# Substitution series for a minibinder against a Sulfolobales ferredoxin

The site on this ferredoxin from Sulfolobales poses a problem of mixed chemistry. Its strands present valine, isoleucine and phenylalanine side chains, with lysines, an arginine and polar loop groups close by. A binder has to cover the nonpolar surface while leaving the polar groups either solvated or paired.

Target sequence: MRLKKSDFKVGEKKKIIINGKDILIIYLGGNNFYALDSRCPHLGCDLSKVGVVIREELICQCHFTHFSLKDGRAIKGATKNPIKLYPVKIEGDEIEIEVK

Starting binder, 84 residues: MQQFIDEFVEIGRAFIANAVREFGLTPRQERMMMRAFERNKREFLRQLAGAGSEAEGERLLLRSLMALNRDFNRLYRRWGISLN

The two are predicted to dock like this:
């Protein structure tokens, strides 16, 4: 799916449906786009509501699990289950997110 | 040990800011979250003063953040806010 970079504000978390899946898109400025599952892998909390980004970590408030935005690993907290990241390609003023 | 204090403050403030934004908290609700944050910060600092190692400091940080989260969840339940 292709989206425009201008549709995102710095610091924004936006939930969108791609290929039947709820995808959370996080924009941190510049070319720093991240795409991941919208649900925390522990108990399914909606990260669009209760996810907080600090530097390169996404922290789920429900049980305080920290996920690396670099590779989706659970760094600390209630679960060791990683969150799935989806590739994001930056092409000019657009981004392309690959969800199979 | 200052790194753990800085992290506790940064995370706690970020969760409050997120809650105000996402749930439309009133100024009173925000103040209640701030009071819970300050109480947990005081307890964390007290415990951290007795830590004998960096590993112990890190364990105390996680424990204190979990306690803070429990207090925030208690407030959300009081206000009828669902995190699902």
């Amino acid at each position: 799916m292709r989206l425009k970079k201008s549709d995102f504000k710095v610091g924004e978390k936006k939930k969108i449906i791609i290929n039947g899946k709820d995808i959370l898109i996080i924009y941190l400025g510049g070319n720093n786009f991240y795409a991941l599952d919208s649900r925390c892998p522990h108990l399914g909390c909606d990260l669009s509501k209760v996810g907080v980004v600090i530097r390169e970590e996404l922290i789920c408030q429900c049980h305080f699990t920290h996920f690396s935005l670099k590779d989706g690993r659970a760094i600390k907290g209630a679960t060791k289950n990683p969150i799935k990241l989806y590739p994001v390609k930056i092409e000019g003023d657009e981004i392309e997110i690959e969800v199979k | 040990m200052q790194q753990f204090i800085d992290e506790f403050v940064e995370i706690g403030r970020a969760f409050i800011a997120n809650a105000v934004r996402e749930f439309g908290l009133t100024p009173r609700q925000e103040r209640m979250m701030m009071r819970a944050f300050e109480r947990n910060k005081r307890e964390f600092l007290r415990q951290l003063a007795g830590a004998g190692s960096e590993a112990e400091g890190e364990r105390l940080l996680l424990r204190s953040l979990m306690a803070l989260n429990r207090d925030f969840n208690r407030l959300y339940r009081r206000w009828g806010i669902s995190l699902n």

All structures and outcomes here are computed predictions, plausible but untested by experiment.

The starting binder meets the target through helix 1, helix 3 and its C-terminal loop. Each variant makes one substitution in the reference, the highest-ranked binder up to that point, and is compared with it. The starting design is the first reference.

## L83->K

Binder L83, in the C-terminal loop, rests against target V50. L83->K is expected to leave the strength of the complex about unchanged, and the reference stays. Lysine also contacts V50, so its methylene chain may be an adequate stand-in for leucine.

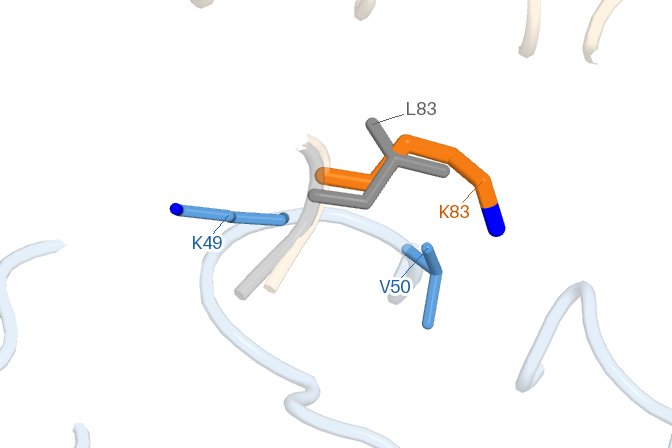
L83->K near target K49 and V50, with the old binder laid onto the new pose, the old side chain gray, the new one orange and target residues blue. Throughout, dashed lines are the polar contacts of just the one model drawn; the text counts only contacts that most of the models share.

## L83->W

L83->W replaces the same leucine, next to target V50, with a large aromatic ring. The predicted call is no difference, so leucine stays. Tryptophan reaches target K49 as well as V50, and binder E22 gains a salt bridge with K49. Additional contacts do not necessarily bring a net gain.

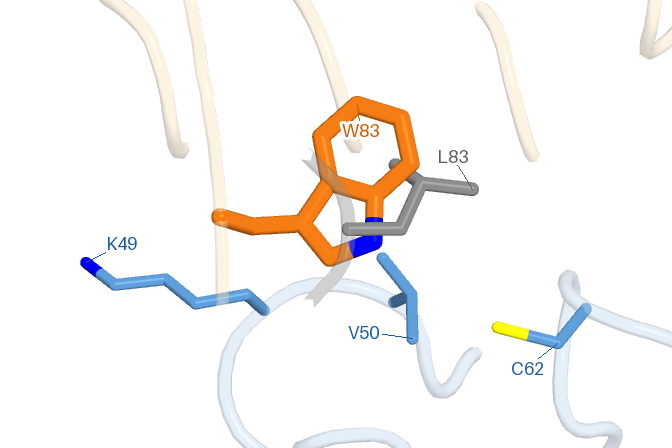
L83->W with target K49, V50 and C62.

## N18->R

Binder N18, on helix 1, hydrogen-bonds to target K13 and the backbone of target K49, and lies against target V52. In the modelled complex, N18->R is an affinity-reducing change and is dropped. Arginine keeps the K49 and V52 contacts and bonds to target Q61, but the K13 bond disappears, as does the contact of binder F15 with target I59. Although binder R21 no longer sits near the like charge of K13, losing a hydrogen-bond acceptor for that lysine may matter more.

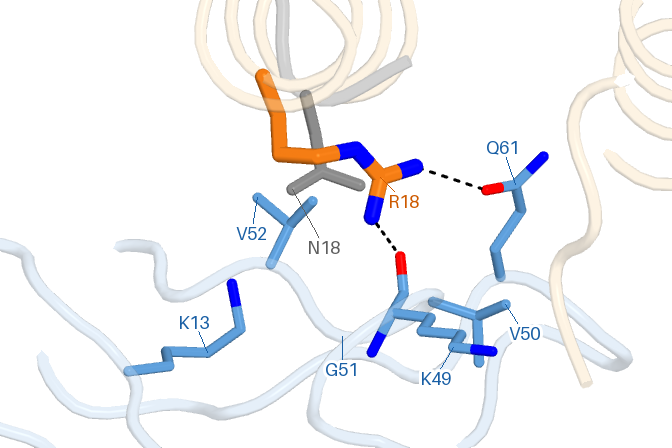
N18->R among target K13, K49, V52 and Q61.

## M66->N

Binder M66, on helix 3, lies against target F64. With M66->N, predicted binding holds steady versus the reference, which keeps methionine. The shorter, polar asparagine only grazes target H63 and F64, suggesting that close packing here contributes little in this background.

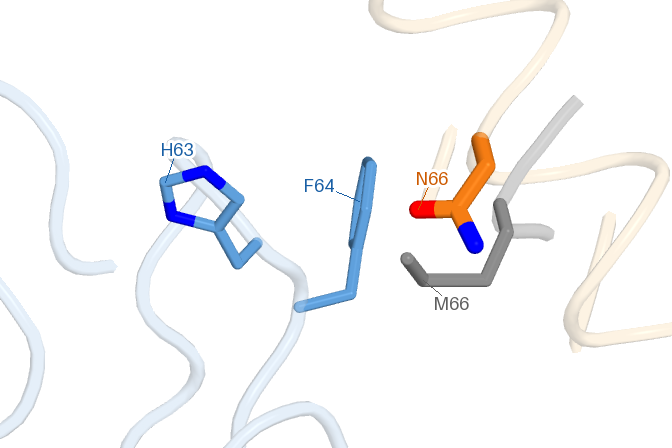
M66->N beside target H63 and F64.

## L83->T

L83->T puts a small, beta-branched residue in place of the leucine that touches target V50. The substitution is expected to strengthen the complex, and this variant becomes the reference. Threonine contacts the same valine, so the contacts do not explain the gain. Its shape might suit the loop conformation better than leucine, lysine or tryptophan does.

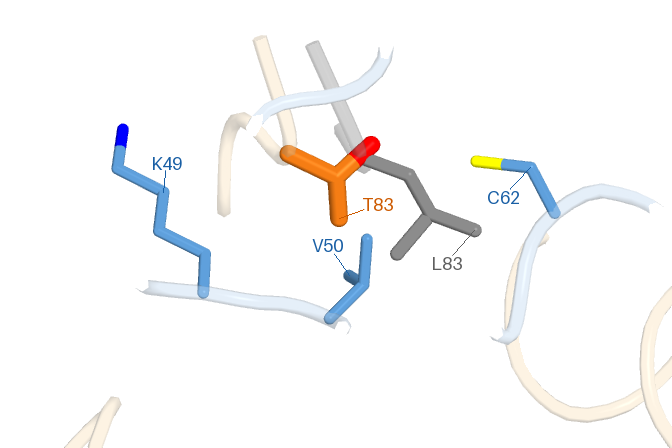
L83->T with target K49, V50 and C62.

## A14->Q

Binder A14, on helix 1, sets its methyl group against target I54. For A14->Q the computed call is worse, and alanine stays. Glutamine touches both target V52 and I54. The likely cost is placing a longer side chain with a polar amide against nonpolar residues.

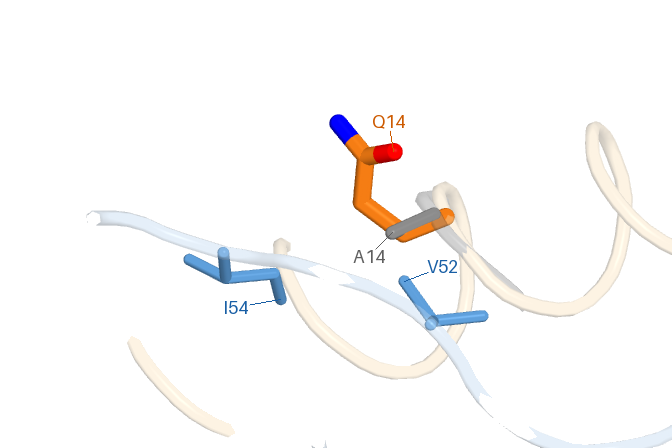
A14->Q next to target V52 and I54.

## F15->L

Binder F15, on helix 1, spans target V52, I59, Q61 and F64. F15->L is modelled as an affinity-neutral change and is not carried forward. Leucine retains only V52 and Q61. Elsewhere, binder N73 gains hydrogen bonds to the backbone of target Q61 and C62, and binder E22 meets target K49, while binder E7 loses its salt bridge with target K76 and binder A14 leaves target I54. These gains and losses may roughly cancel.

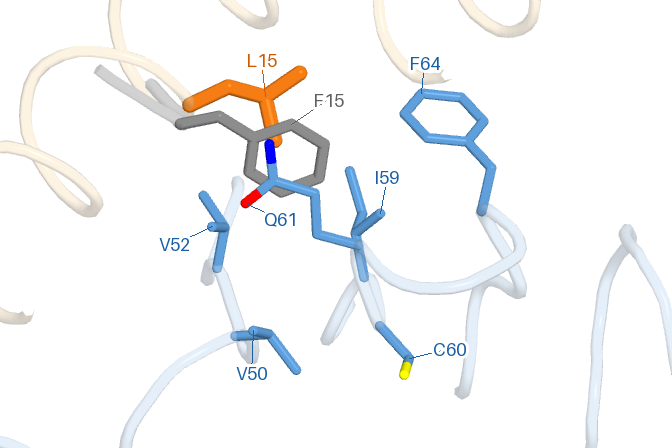
F15->L among target V52, I59, Q61 and F64.

## Y76->H

Binder Y76, on helix 3, only brushes target Q61 in the current reference. With Y76->H, computed binding stays level, and tyrosine remains. Histidine is similarly peripheral. Binder T83 picks up target C62 and binder N69 loses a hydrogen bond to Q61, an apparently even trade.

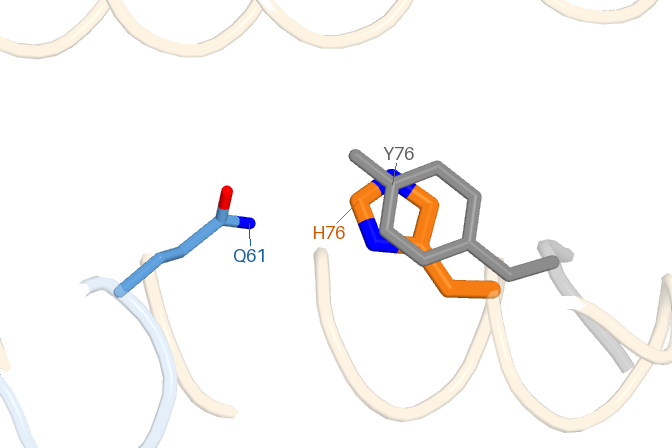
Y76->H near target Q61.

## E22->T

Binder E22, on helix 1, forms a salt bridge with target K13 in the reference. E22->T is expected to strengthen the complex, and it joins T83 in the new reference. Threonine gives up the salt bridge and sits against target K49, while binder F15 gains a contact with target C60. Surface salt bridges often contribute little once desolvation is paid for, so compact packing against the lysine may be worth more here.

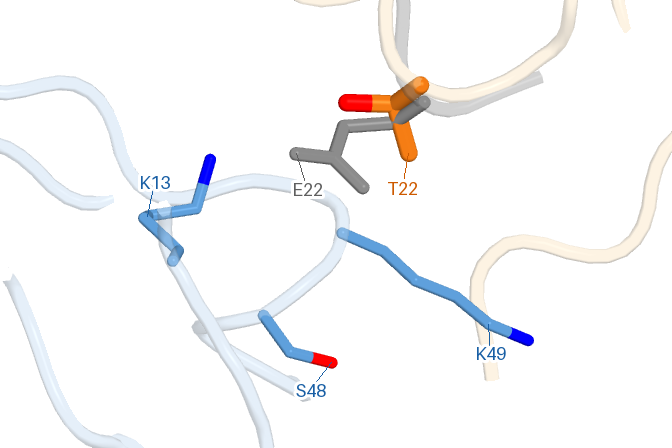
E22->T with target K13, S48 and K49.

## F15->M

Binder F15 now touches target V52, I59, C60, Q61 and F64, and F15->M exchanges its ring for a flexible thioether chain. The predicted call is far better, and the reference now carries M15, T22 and T83. Methionine contacts only Q61 and F64, so the extent of contact does not account for this large gain. An unbranched chain may settle into the site with less strain than either phenylalanine or leucine, although leucine is tested in an earlier background.

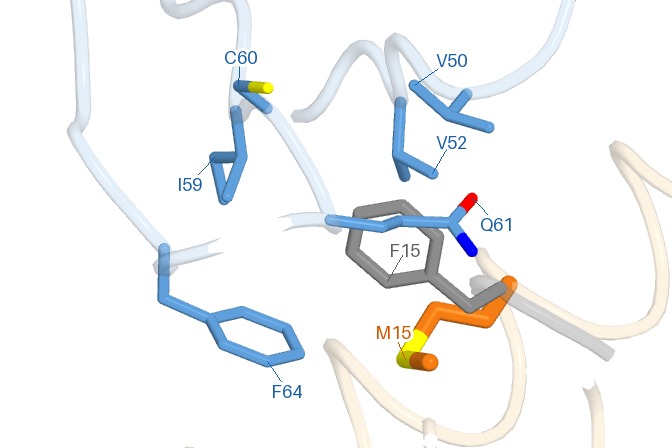
F15->M among target V52, I59, C60, Q61 and F64.

## E7->L

Binder E7, early in helix 1, makes a salt bridge with target K76. In the modelled complex, E7->L is a strongly affinity-reducing change, and glutamate stays. Leucine makes only glancing contact with target R55, and binder M66 loses touch with target H63. The missing charge pair is the probable cause, with almost no nonpolar packing gained in return.

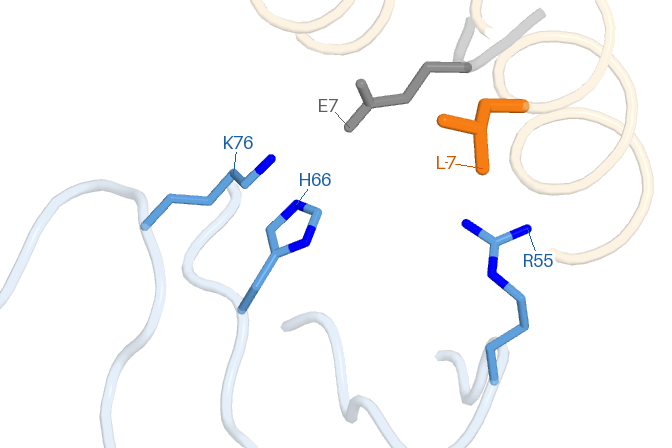
E7->L near target R55, H66 and K76.

## S82->W

Binder S82, in the C-terminal loop, hydrogen-bonds through its backbone to target K49. With S82->W, predicted binding deteriorates versus the reference, so serine is retained. Tryptophan keeps that bond, but the one from the backbone of binder N84 to K49 is lost. The bulky ring may shift the end of the loop out of position.

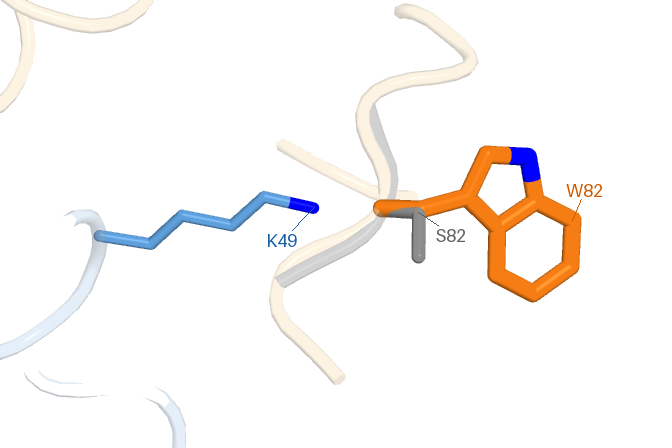
S82->W beside target K49.

## N18->Y

N18->Y puts a phenol in place of the amide that links target K13 with the K49 backbone and touches target V52. It is expected to weaken the complex and is set aside. Tyrosine bonds to the backbone of target G11 and lies against target K13, V52 and V53, but the original hydrogen bonds are gone. Binder T22 also leaves K49, and binder N69 loses a bond to target Q61. As with arginine, a larger residue seems unable to reproduce asparagine's short bridge.

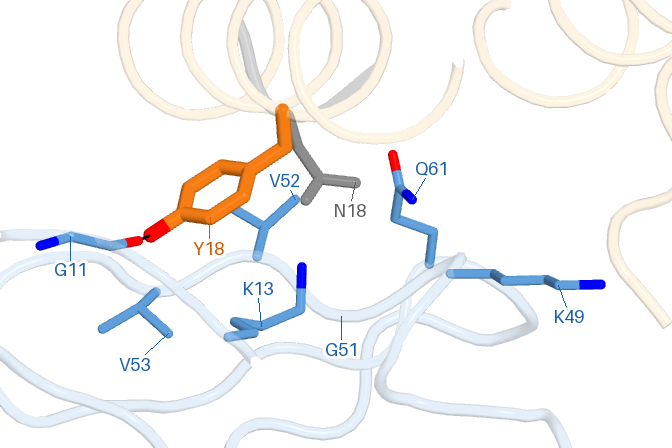
N18->Y among target G11, K13, K49, V52 and V53.

## N84->Q

Binder N84, the C-terminal residue, uses its backbone to hydrogen-bond to target K49. For N84->Q the computed call is no difference, and asparagine stays. Glutamine makes the same bond, which is probably indifferent to an extra methylene in the side chain.

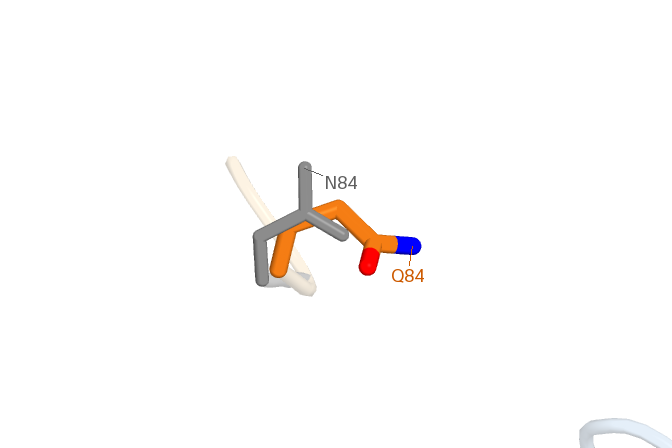
N84->Q, with no target residue close enough to be drawn.

## E10->W

Binder E10, on helix 1, lies against target I54 and forms a salt bridge with target R55. E10->W is predicted to reduce affinity and is not kept. Tryptophan contacts both residues but has no charge to pair with the arginine. Binder E7 gains a salt bridge with R55, which apparently does not make up for the loss.

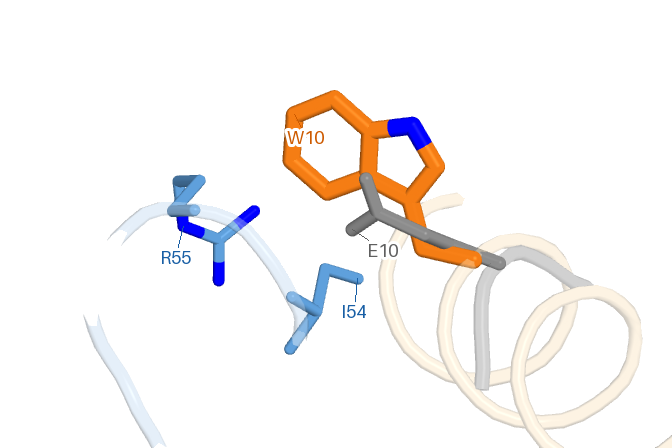
E10->W with target I54 and R55.

## E7->T

E7->T replaces the glutamate paired with target K76 by a short, neutral, polar residue. Modelled binding declines versus the reference, which keeps E7. Threonine finds no lasting contact with the target, and binder N69 loses a hydrogen bond to target Q61. Together with the leucine variant, this suggests that the position needs glutamate's charge and reach.

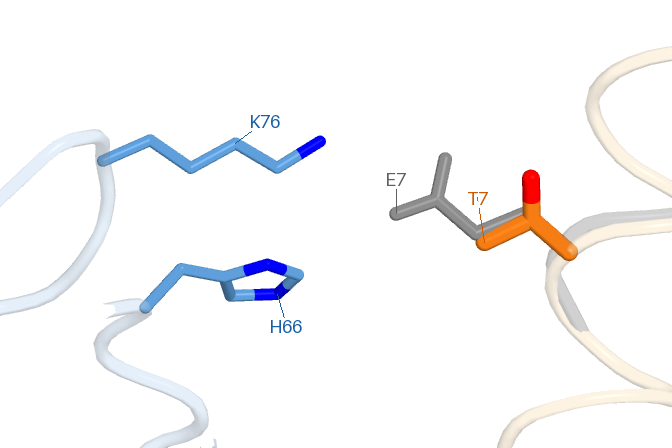
E7->T near target H66 and K76.

## E58->Q

Binder E58, on helix 3, is only marginally in contact with target K76. E58->Q is expected to leave the complex about as stable, and the reference stands. Glutamine has the same slight contact. Unlike binder E7, this glutamate makes no salt bridge with K76, which may be why its charge is dispensable.

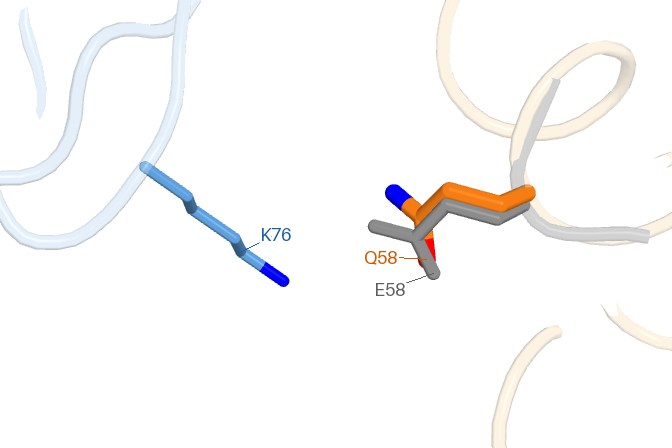
E58->Q near target K76.

## F23->R

Binder F23, on helix 1, rests against target K49. For F23->R the predicted call is worse, and phenylalanine stays. Arginine only skims target K49 and V50. Binder T22 and S82 both lose their contacts with K49, and binder T83 leaves V50. A positive charge beside the lysine may be unfavorable, and the ring may also help hold the C-terminal loop in place.

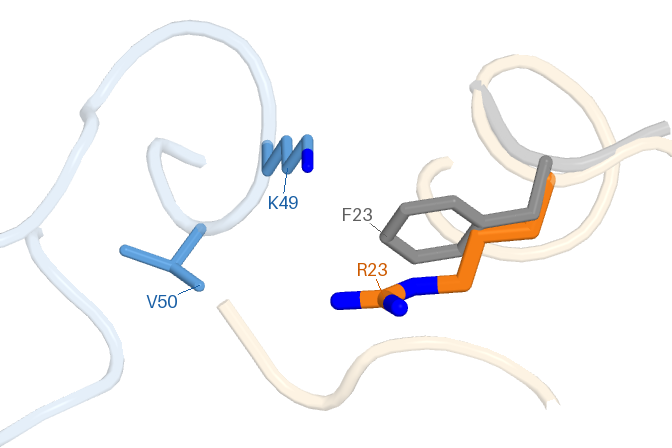
F23->R beside target K49 and V50.

## E10->R

E10->R reverses the charge of the glutamate that touches target I54 and pairs with target R55. In the computed complex this is an affinity-reducing change, and it is dropped. Arginine contacts both residues but brings a like charge close to R55. Binder E7 now pairs with R55 and leaves target K76. Repulsion may contribute, though the tryptophan variant suggests that losing the acid is costly in itself.

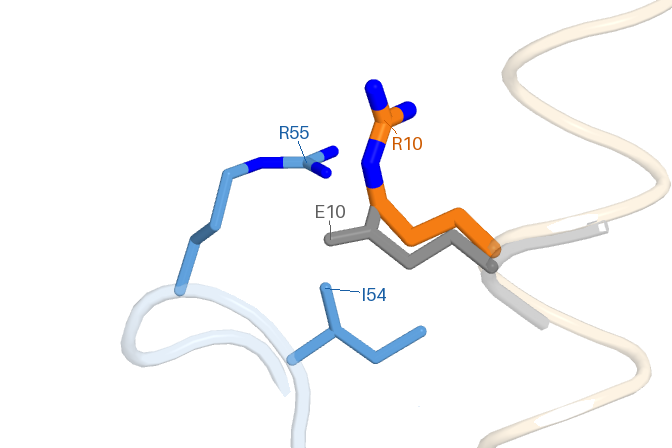
E10->R with target I54 and R55.

## The final design

The best design of the series carries L83->T, E22->T and F15->M, and is predicted to bind far better than the start. Its interface is modelled with confidence.

Final sequence: MQQFIDEFVEIGRAMIANAVRTFGLTPRQERMMMRAFERNKREFLRQLAGAGSEAEGERLLLRSLMALNRDFNRLYRRWGISTN

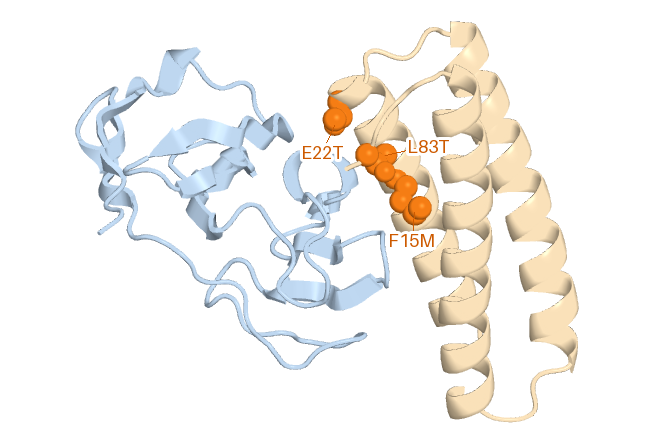
The whole final complex, with the target pale blue, the binder pale orange and the substituted side chains M15, T22 and T83 as orange spheres.

## What this target wants from a binder

The predictions favor nonpolar cover for target I54, I59 and F64, supplied by binder I11, A14 and M15 on helix 1 and L62, L65 and M66 on helix 3. Methionine is preferred to phenylalanine at position 15, where leucine brings no gain, and alanine is preferred to the larger, polar glutamine at 14. Position 66 tolerates asparagine in the starting background.

Around that patch, they favor specific polar partners: binder E7 for target K76, binder E10 for target R55, and the short amide of binder N18 between target K13 and the K49 backbone. Binder N69 hydrogen-bonds to target Q61, though no variant tests it directly. Not every acid matters, since binder position 58 can lose its charge and position 22 does better with threonine.

Near target K49 and V50, the favored arrangement is binder T22 and F23 against the lysine, T83 against the valine, and backbone hydrogen bonds from S82 and N84. The modelled results argue against removing the acids at binder positions 7 and 10, placing bulky residues at 14, 18 or 82, and putting arginine at 23. They also caution against choosing a side chain merely because it touches more of the target.